Reading edits to a nanobody against a sterol-binding domain

The binder covers a run of strands and their neighboring loops on a sterol-binding domain-containing protein from Bacillaceae, a surface that mixes hydrophobic, polar and charged side chains. All structures and effects on binding described here are inferred by computation, and none has been observed in an experiment.

The target sequence is MTSAIENYTIQEISKKTATLMNEQPGPIKELGITYQFTIIDEDYAFQMHFDHGVVTVHEELSYEPACTLFLSGKSFKKLLIGQLNGTAAYMMGKLKVNGSLVHAIKMEGLLRQYELGRYFEK

The binder, a nanobody of 121 residues, starts as QVQLVESGGGLVQAGGSLRLSCAASGFTSDNLLMWWYRQAPGKEREWVAAIFVDGDNIWYADSVKGRFTISRDNAKNTVYLQMNSLKPEDTAVYYCNVADYSSRRRTRRYWGQGTQVTVSA

In silico complex, binder last:
Amino acid sequence: MTSAIENYTIQEISKKTATLMNEQPGPIKELGITYQFTIIDEDYAFQMHFDHGVVTVHEELSYEPACTLFLSGKSFKKLLIGQLNGTAAYMMGKLKVNGSLVHAIKMEGLLRQYELGRYFEK
Amino acid sequence: QVQLVESGGGLVQAGGSLRLSCAASGFTSDNLLMWWYRQAPGKEREWVAAIFVDGDNIWYADSVKGRFTISRDNAKNTVYLQMNSLKPEDTAVYYCNVADYSSRRRTRRYWGQGTQVTVSA
């Protein structure tokens, strides 16, 4: 089955992702970190704050993130379901990372591990 | 004080060109993300293009790709929007907007007052 993630707003996606990770916290048990996502073509930015098996979404941008990813909404959706080549996007200037590139790579790996595309229905 | 001043708008026939400028002052950092937006009467504000000041990251809305080019002159603290092959649907007030990401967390977005672009058939 193909994902219908394009039918969701970024806000819906961020909250659904946090819910799914909290229901299956194994991969996030060791994380103590904050990531920020700034969606270039929308007036939306949010943080995912990981605290040892729990993730929360913060639209207030209250934490200092380890890194901030800047990308289009399209690219964010592809990244989330494991369909964005993060290295190619970075090299082509379609993905900007402020802060730790190492942690950005780890976030990409975390998202691939969850295989989130199957949770977004048509 | 942070200030953004747009200029270069005007009346032009379809198929023509205009170059918009956004002059920025009052910023103490060079880690800036700068956008162009536009708003037509009775419509929601629409994102057009974005650039980081370093010039390695540029994004365009699909509706303007191939026709508009965003660029910058950091010596003058100015961002440009070269608009070619203009269509009547490009008619709008064009705004620039800036945020400083020196701390990785955006602190505040600053908006200019806008410049009118009118494209006649």

Numbering runs sequentially along each chain and follows no antibody scheme. Edits are always to the binder, and each mutant is built on and compared with the running best, initially the starting design.

What does Y101A+S103A+R105K do to CDR3, where Y101 rests on target F70, S103 has no stable partner and R105 hydrogen-bonds to the backbone of target L61 and S62? It is predicted to impair binding greatly. The mutant cannot be placed reliably on the target. Stripping the ring from position 101 is a plausible cause, though the edits cannot be separated.

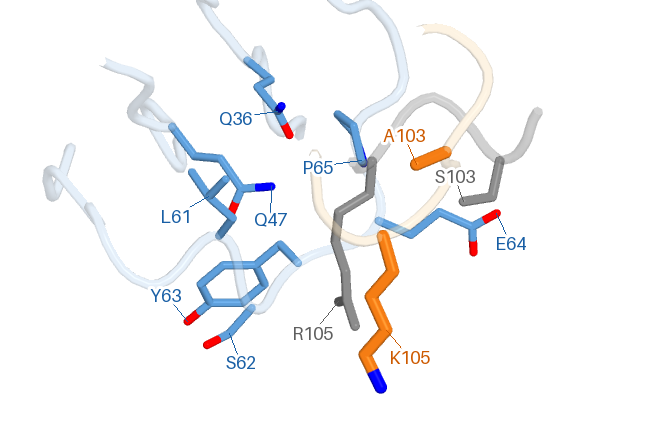
R105K and S103A near target Q36 and L61 to P65, with old side chains gray, new ones orange and target residues blue. Dashes in these pictures mark polar contacts in a single prediction; the text follows the consensus of the predictions, so the two can differ.

How does N31D+A99L+R108K fare, given that N31 in CDR1 only grazes target N98, while A99 and R108 in CDR3 hold no lasting contact? Predicted binding is severely impaired, and no dependable pose emerges. The old contacts do not explain this, although the new negative charge at 31 is one suspect.

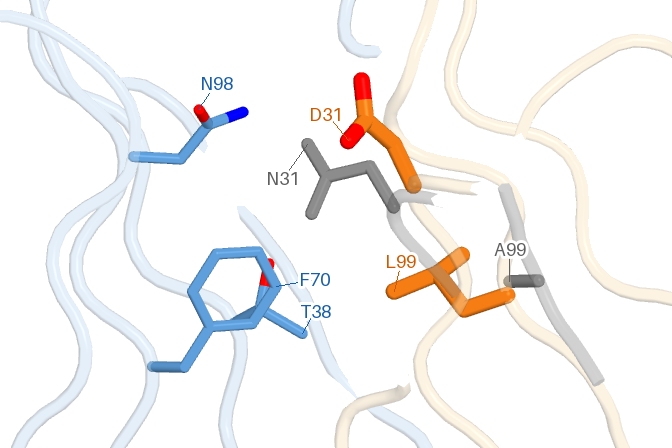
A99L and N31D with target T38, F70 and N98.

In CDR2, D56 brushes target G93, and W59 lies against target I40, F70 and K94, bonding to the K94 backbone. In CDR3, R104 forms a salt bridge with target E64 and also meets P65, T68, N98 and G99. What follows from D56Q+W59F+R104Y? The mutant is predicted to impair binding heavily, and its placement is uncertain. Phenylalanine lacks tryptophan's hydrogen-bonding ring NH, and tyrosine cannot form a salt bridge, so either edit may contribute.

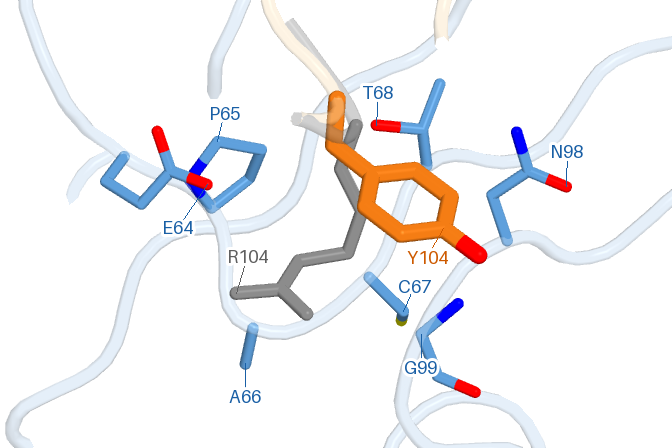
R104Y laid onto the earlier design's pose, with target E64 to T68, N98 and G99.

What about D30N+R104P+T107Q, which replaces that same arginine along with D30 in CDR1 and T107 in CDR3, neither in steady contact? It is predicted to improve binding and becomes the running best. P104 sits against target P65 and makes a backbone hydrogen bond to target Q36. Q107 grazes target Q36 and L61, while N30 stays unengaged. Binder R105 now leans on target E64, and binder D62 loses its salt bridge to target K74. The salt bridge at 104 is apparently dispensable, and proline may help by stiffening the loop.

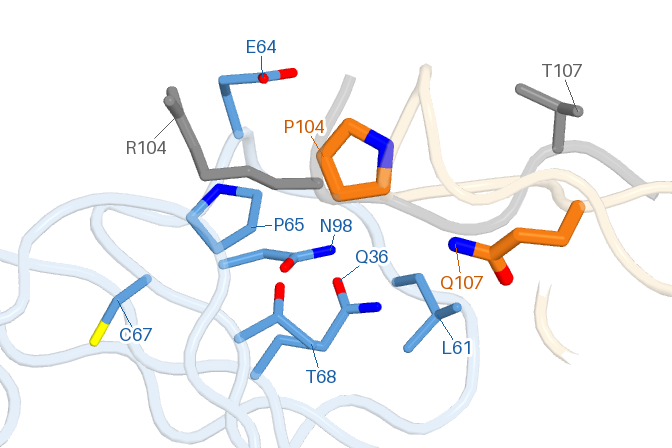
R104P and T107Q with target Q36, L61, E64, P65 and T68.

W35 in CDR1 now bonds to the backbone of target I40, R106 in CDR3 bonds to that of target E60, and A99 has no partner. What is the effect of W35L+A99L+R106S? Binding is predicted to improve, and these edits are carried forward. Both hydrogen bonds go, L35 lightly touches target I40, and L99 lightly touches target T38 and F70. Binder F52, Y101 and Q107 gain contacts with target I40, N98 and T38 respectively, while binder W59 leaves target F70. Shifting bulk from 35 to 99 may let the surfaces settle together better. A99L also appeared in the second mutant, so it is not harmful in every setting.

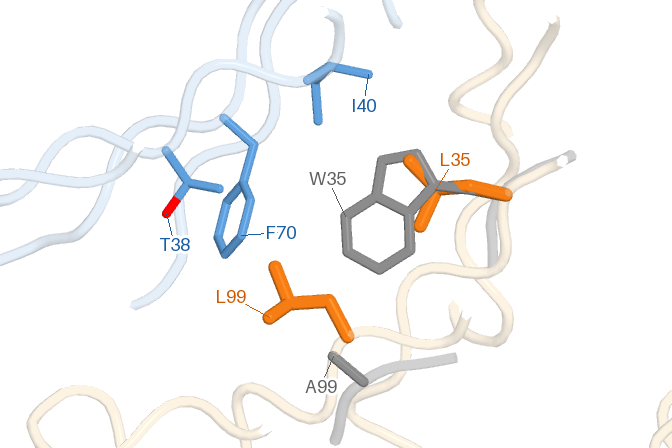
W35L and A99L with target T38, I40 and F70.

How does F52L+N57R+Y101L turn out, when F52 in CDR2 covers target I40, F70 and K96, N57 bonds to the backbone of target G93 beside K96, and Y101 meets target F70 and N98? A large impairment of binding is predicted, with no trustworthy pose. Leucines may be poor substitutes for flat rings around target F70, and arginine brings positive charge close to target K96.

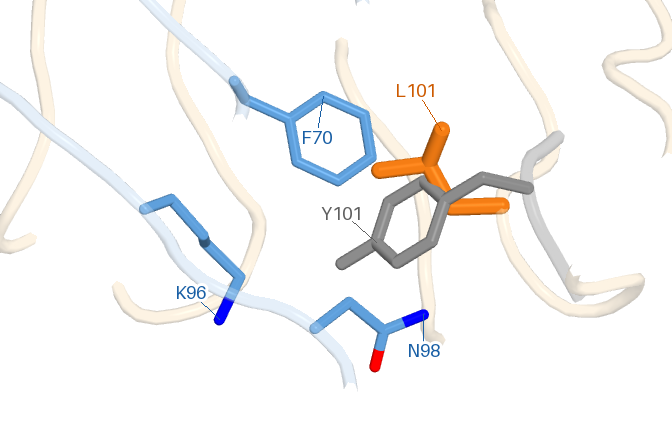
Y101L laid onto the earlier design's pose, with target F70, K96 and N98.

In CDR2, A50 skims target I40 and D54 forms a salt bridge with target K96, while L99 skims target T38 and F70. What does A50G+D54K+L99N bring? It is predicted to impair binding sharply. K54 has only a backbone hydrogen bond to target K96, G50 loses contact, N99 just reaches target T38, and binder F52 comes off target I40. Turning an attractive charge pair into a repulsive one is the likeliest reason.

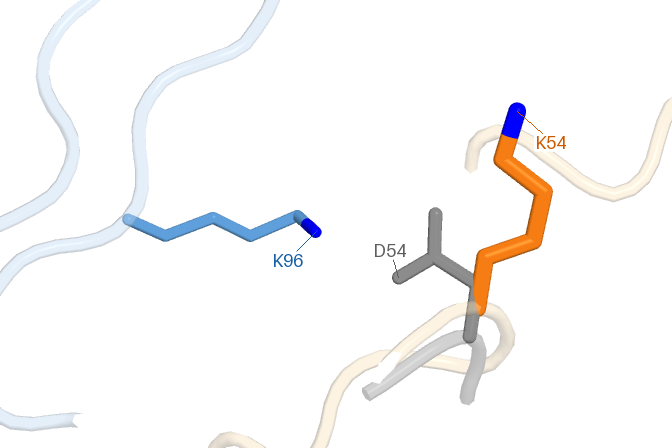
D54K with target K96.

Within CDR3, P104 engages target Q36 and P65, R105 lies along target S62, Y63 and E64, and R109 pairs with target D43. Where does P104H+R105M+R109K lead? Predicted binding is impaired. K109 keeps the salt bridge, but H104 rests on target E64 and P65 without the bond to Q36, and M105 makes only faint contact. Binder F52 and Y101 also lose target I40 and N98 respectively. The cost probably comes from a looser fit at 104 and 105.

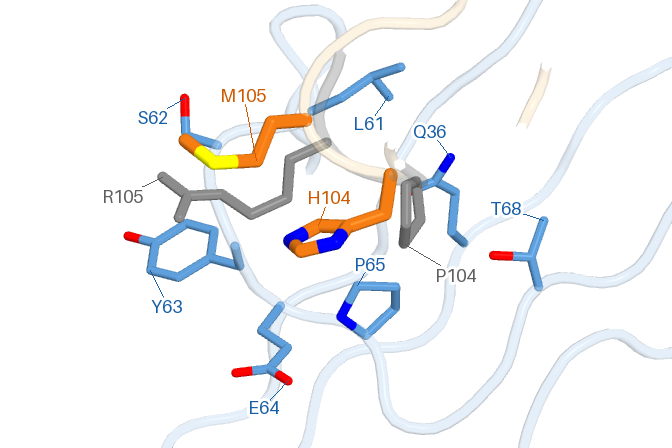
P104H and R105M with target Q36, L61 to P65 and T68.

What happens with L33F+D54E+Y101K, where L33 in CDR1 presses on target I40, D54 pairs with target K96, and Y101 lies on target F70 and N98? This mutant is predicted to impair binding greatly. F33 spreads over target I40, F70 and K96, K101 meets target T38 and F70, and binder R105 and R109 gain polar contacts. However, E54 has no steady partner, binder W47 and F52 leave target I40, and F52 also leaves target F70. The larger F33 may crowd its neighbors out, and glutamate seems too long to reproduce aspartate's salt bridge.

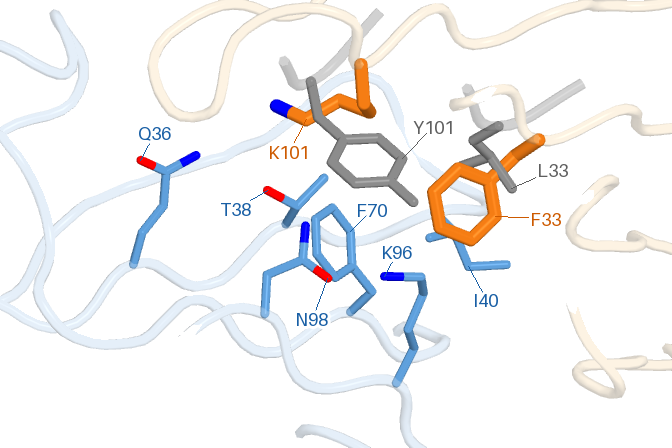
Y101K and L33F with target T38, I40, F70, K96 and N98.

How does L99R+Y101F+P104A compare, replacing the light touch of L99 on target T38 and F70, the ring on target F70 and N98, and the proline beside target Q36 and P65? Predicted binding is essentially unchanged, and the running best stays. R99 forms a salt bridge with target D43, F101 lies on target T38 and F70, and A104 keeps proline's contacts. Elsewhere, gains such as binder W59 on target F70 come with losses such as binder Q107's bond to target T38. This suggests that the ring at 101 matters more than its hydroxyl, and that a small residue can serve at 104.

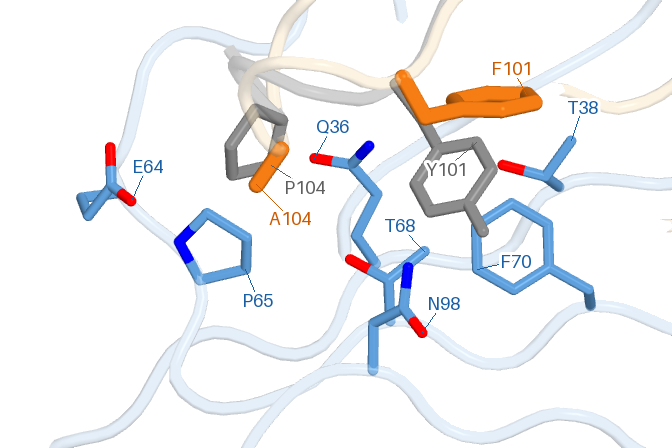
P104A and Y101F with target Q36, T38, P65, F70 and N98.

What comes of F52D+N57Q+I58Q in CDR2, where F52 covers target I40, F70 and K96, N57 bonds to target G93, and the I58 backbone bonds to target K94? Binding is predicted to be badly impaired, and the complex has no reliable pose. Aspartate at 52 would put a charge against a hydrophobic patch, and the longer glutamine at 57 may misplace its amide.

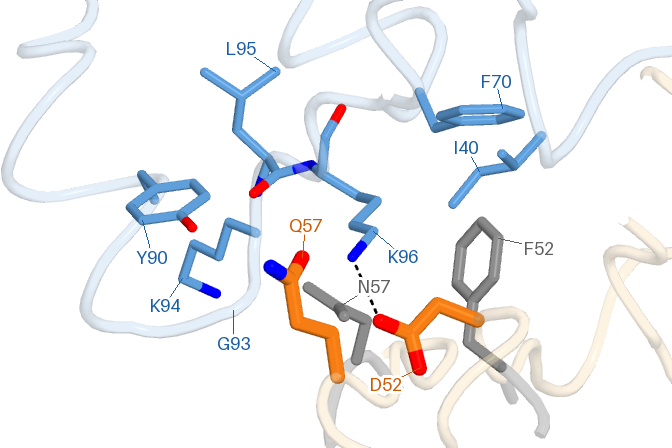
N57Q and F52D with target I40, F70 and G93 to K96.

I58 bonds to target K94, R105 bonds to the backbone of target S62, and R109 pairs with target D43. What does I58V+R105Y+R109L do? It is predicted to impair binding. V58 loses contact, Y105 lies along target S62 to E64 without the hydrogen bond, and L109 touches target D43 but cannot balance its charge. Binder P104 also loses its bond to target Q36. Packing alone seems not to replace these polar links.

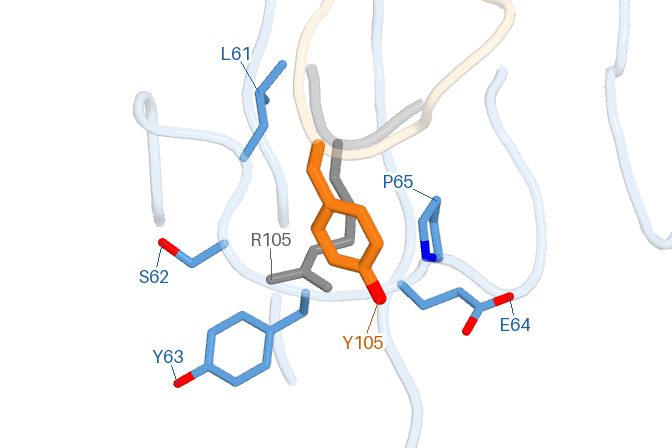
R105Y with target L61 to P65.

What is the result of N31K+R105P+R108K, given that N31 and R108 have no stable partners and R105 runs along target S62 to E64? Improved binding is predicted, making this the running best. K31 hydrogen-bonds to target N98. P105 nestles against target L61, S62, Y63 and P65 and takes over the backbone bond to target Q36 from binder P104. Binder Q107 now also rests on target T38, while K108 remains free. Adjacent prolines may hold CDR3 in a shape that suits this target loop, though K31 could share the credit.

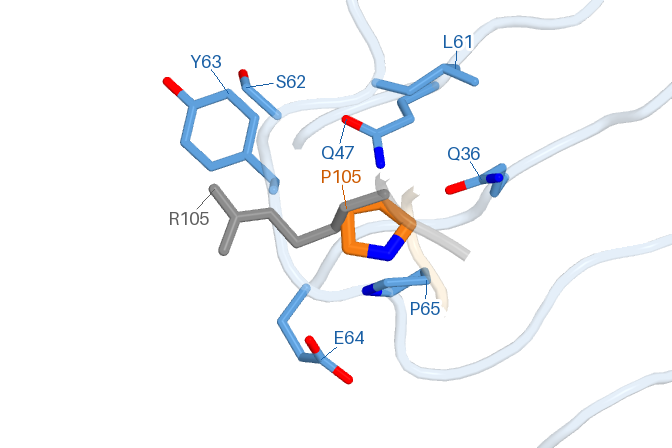
R105P with target Q36, Q47 and L61 to P65.

With L35 skimming target I40, P105 seated by target Q36 and the loop from L61 to P65, and Q107 bonded to target T38, how does L35W+P105L+Q107E fare? The prediction is a large impairment of binding. W35 regains its bond to target I40, but binder W47 comes off that residue and binder R109 packs less against target D43. L105 lies on target S62 to E64 without bonding to Q36, and E107 bonds to Q36 instead of T38. Restoring a hydrogen bond seemingly cannot offset the disturbed packing.

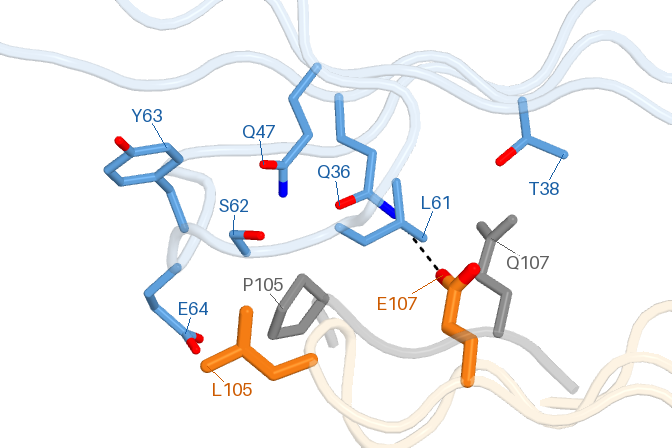
P105L and Q107E with target Q36, T38 and L61 to E64.

What does K31N+P105G+S106R change, when K31 bonds to target N98, P105 fits against the same target loop and S106 has no partner? It is predicted to impair binding. N31 and R106 make no steady contact and G105 only brushes the surface, although binder Q107 gains a bond to target Q36. Glycine offers neither proline's ring nor its rigidity, and the lost bond at 31 may add to the cost.

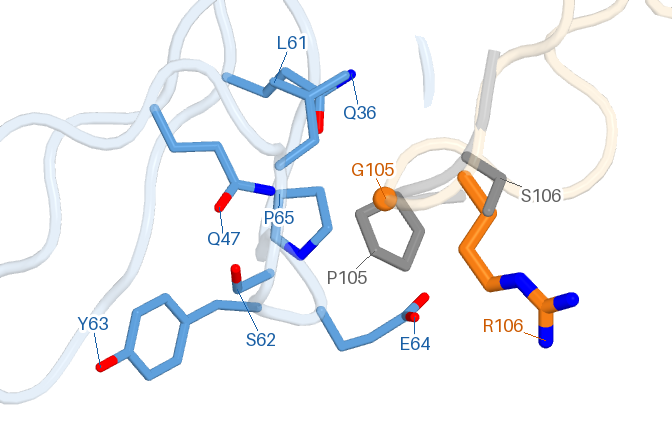
P105G and S106R with target Q36, Q47 and L61 to P65.

How does L35V+I58V+P105L turn out, where L35 grazes target I40, I58 grazes target G93 and P105 holds its broad contact? Predicted binding is impaired. V35 loses touch, V58 behaves much like isoleucine, and L105 rests only on target L61. Binder P104 recovers the bond to target Q36 and binder W47 bonds to target I40, but binder Q107 shifts its packing from target T38 to L61. Leucine again seems unable to reproduce proline's fit.

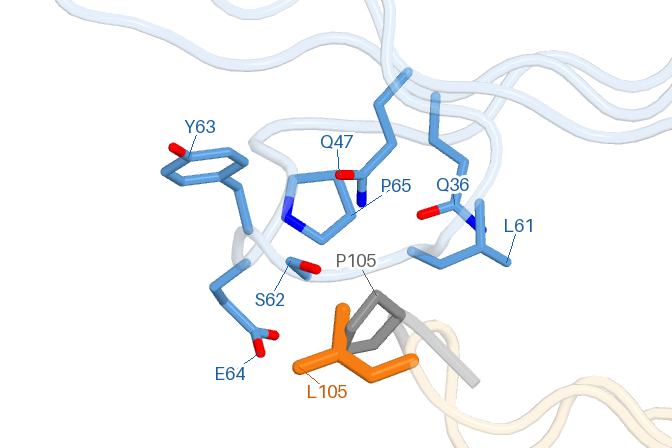
P105L with target Q36, Q47 and L61 to P65.

The overall best is the running best reached with N31K+R105P+R108K, which also carries D30N+R104P+T107Q and W35L+A99L+R106S. It is predicted to improve binding greatly over the start, with a confidently modelled interface.

Its sequence is QVQLVESGGGLVQAGGSLRLSCAASGFTSNKLLMLWYRQAPGKEREWVAAIFVDGDNIWYADSVKGRFTISRDNAKNTVYLQMNSLKPEDTAVYYCNVLDYSSPPSQKRYWGQGTQVTVSA

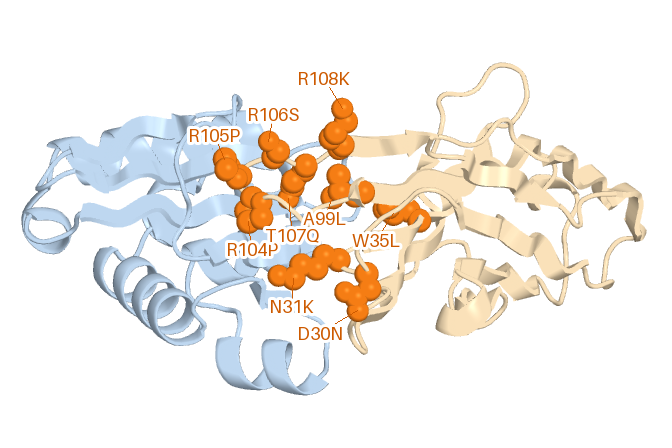
The whole final complex, with the target pale blue, the binder pale orange and side chains that differ from the start as orange spheres.

Since every edit came in a group, preferences at single positions remain inferences. The predictions favor covering target I40 and F70 with binder L33, W47, F52, W59 and an aromatic ring at 101. They favor short polar side chains in CDR2, with D54 facing target K96 and N57 at target G93, and a positive residue at binder 109 facing target D43. In CDR3 they favor proline or alanine at 104 and proline at 105, set against the target loop from L61 to P65 with a backbone bond to target Q36. Binder Q107 and K31 add hydrogen bonds to target T38 and N98. They disfavor removing the rings at binder 52 and 101, enlarging 33, reversing or lengthening the charged side chain at 54, placing large rings at 104, and giving up the proline at 105.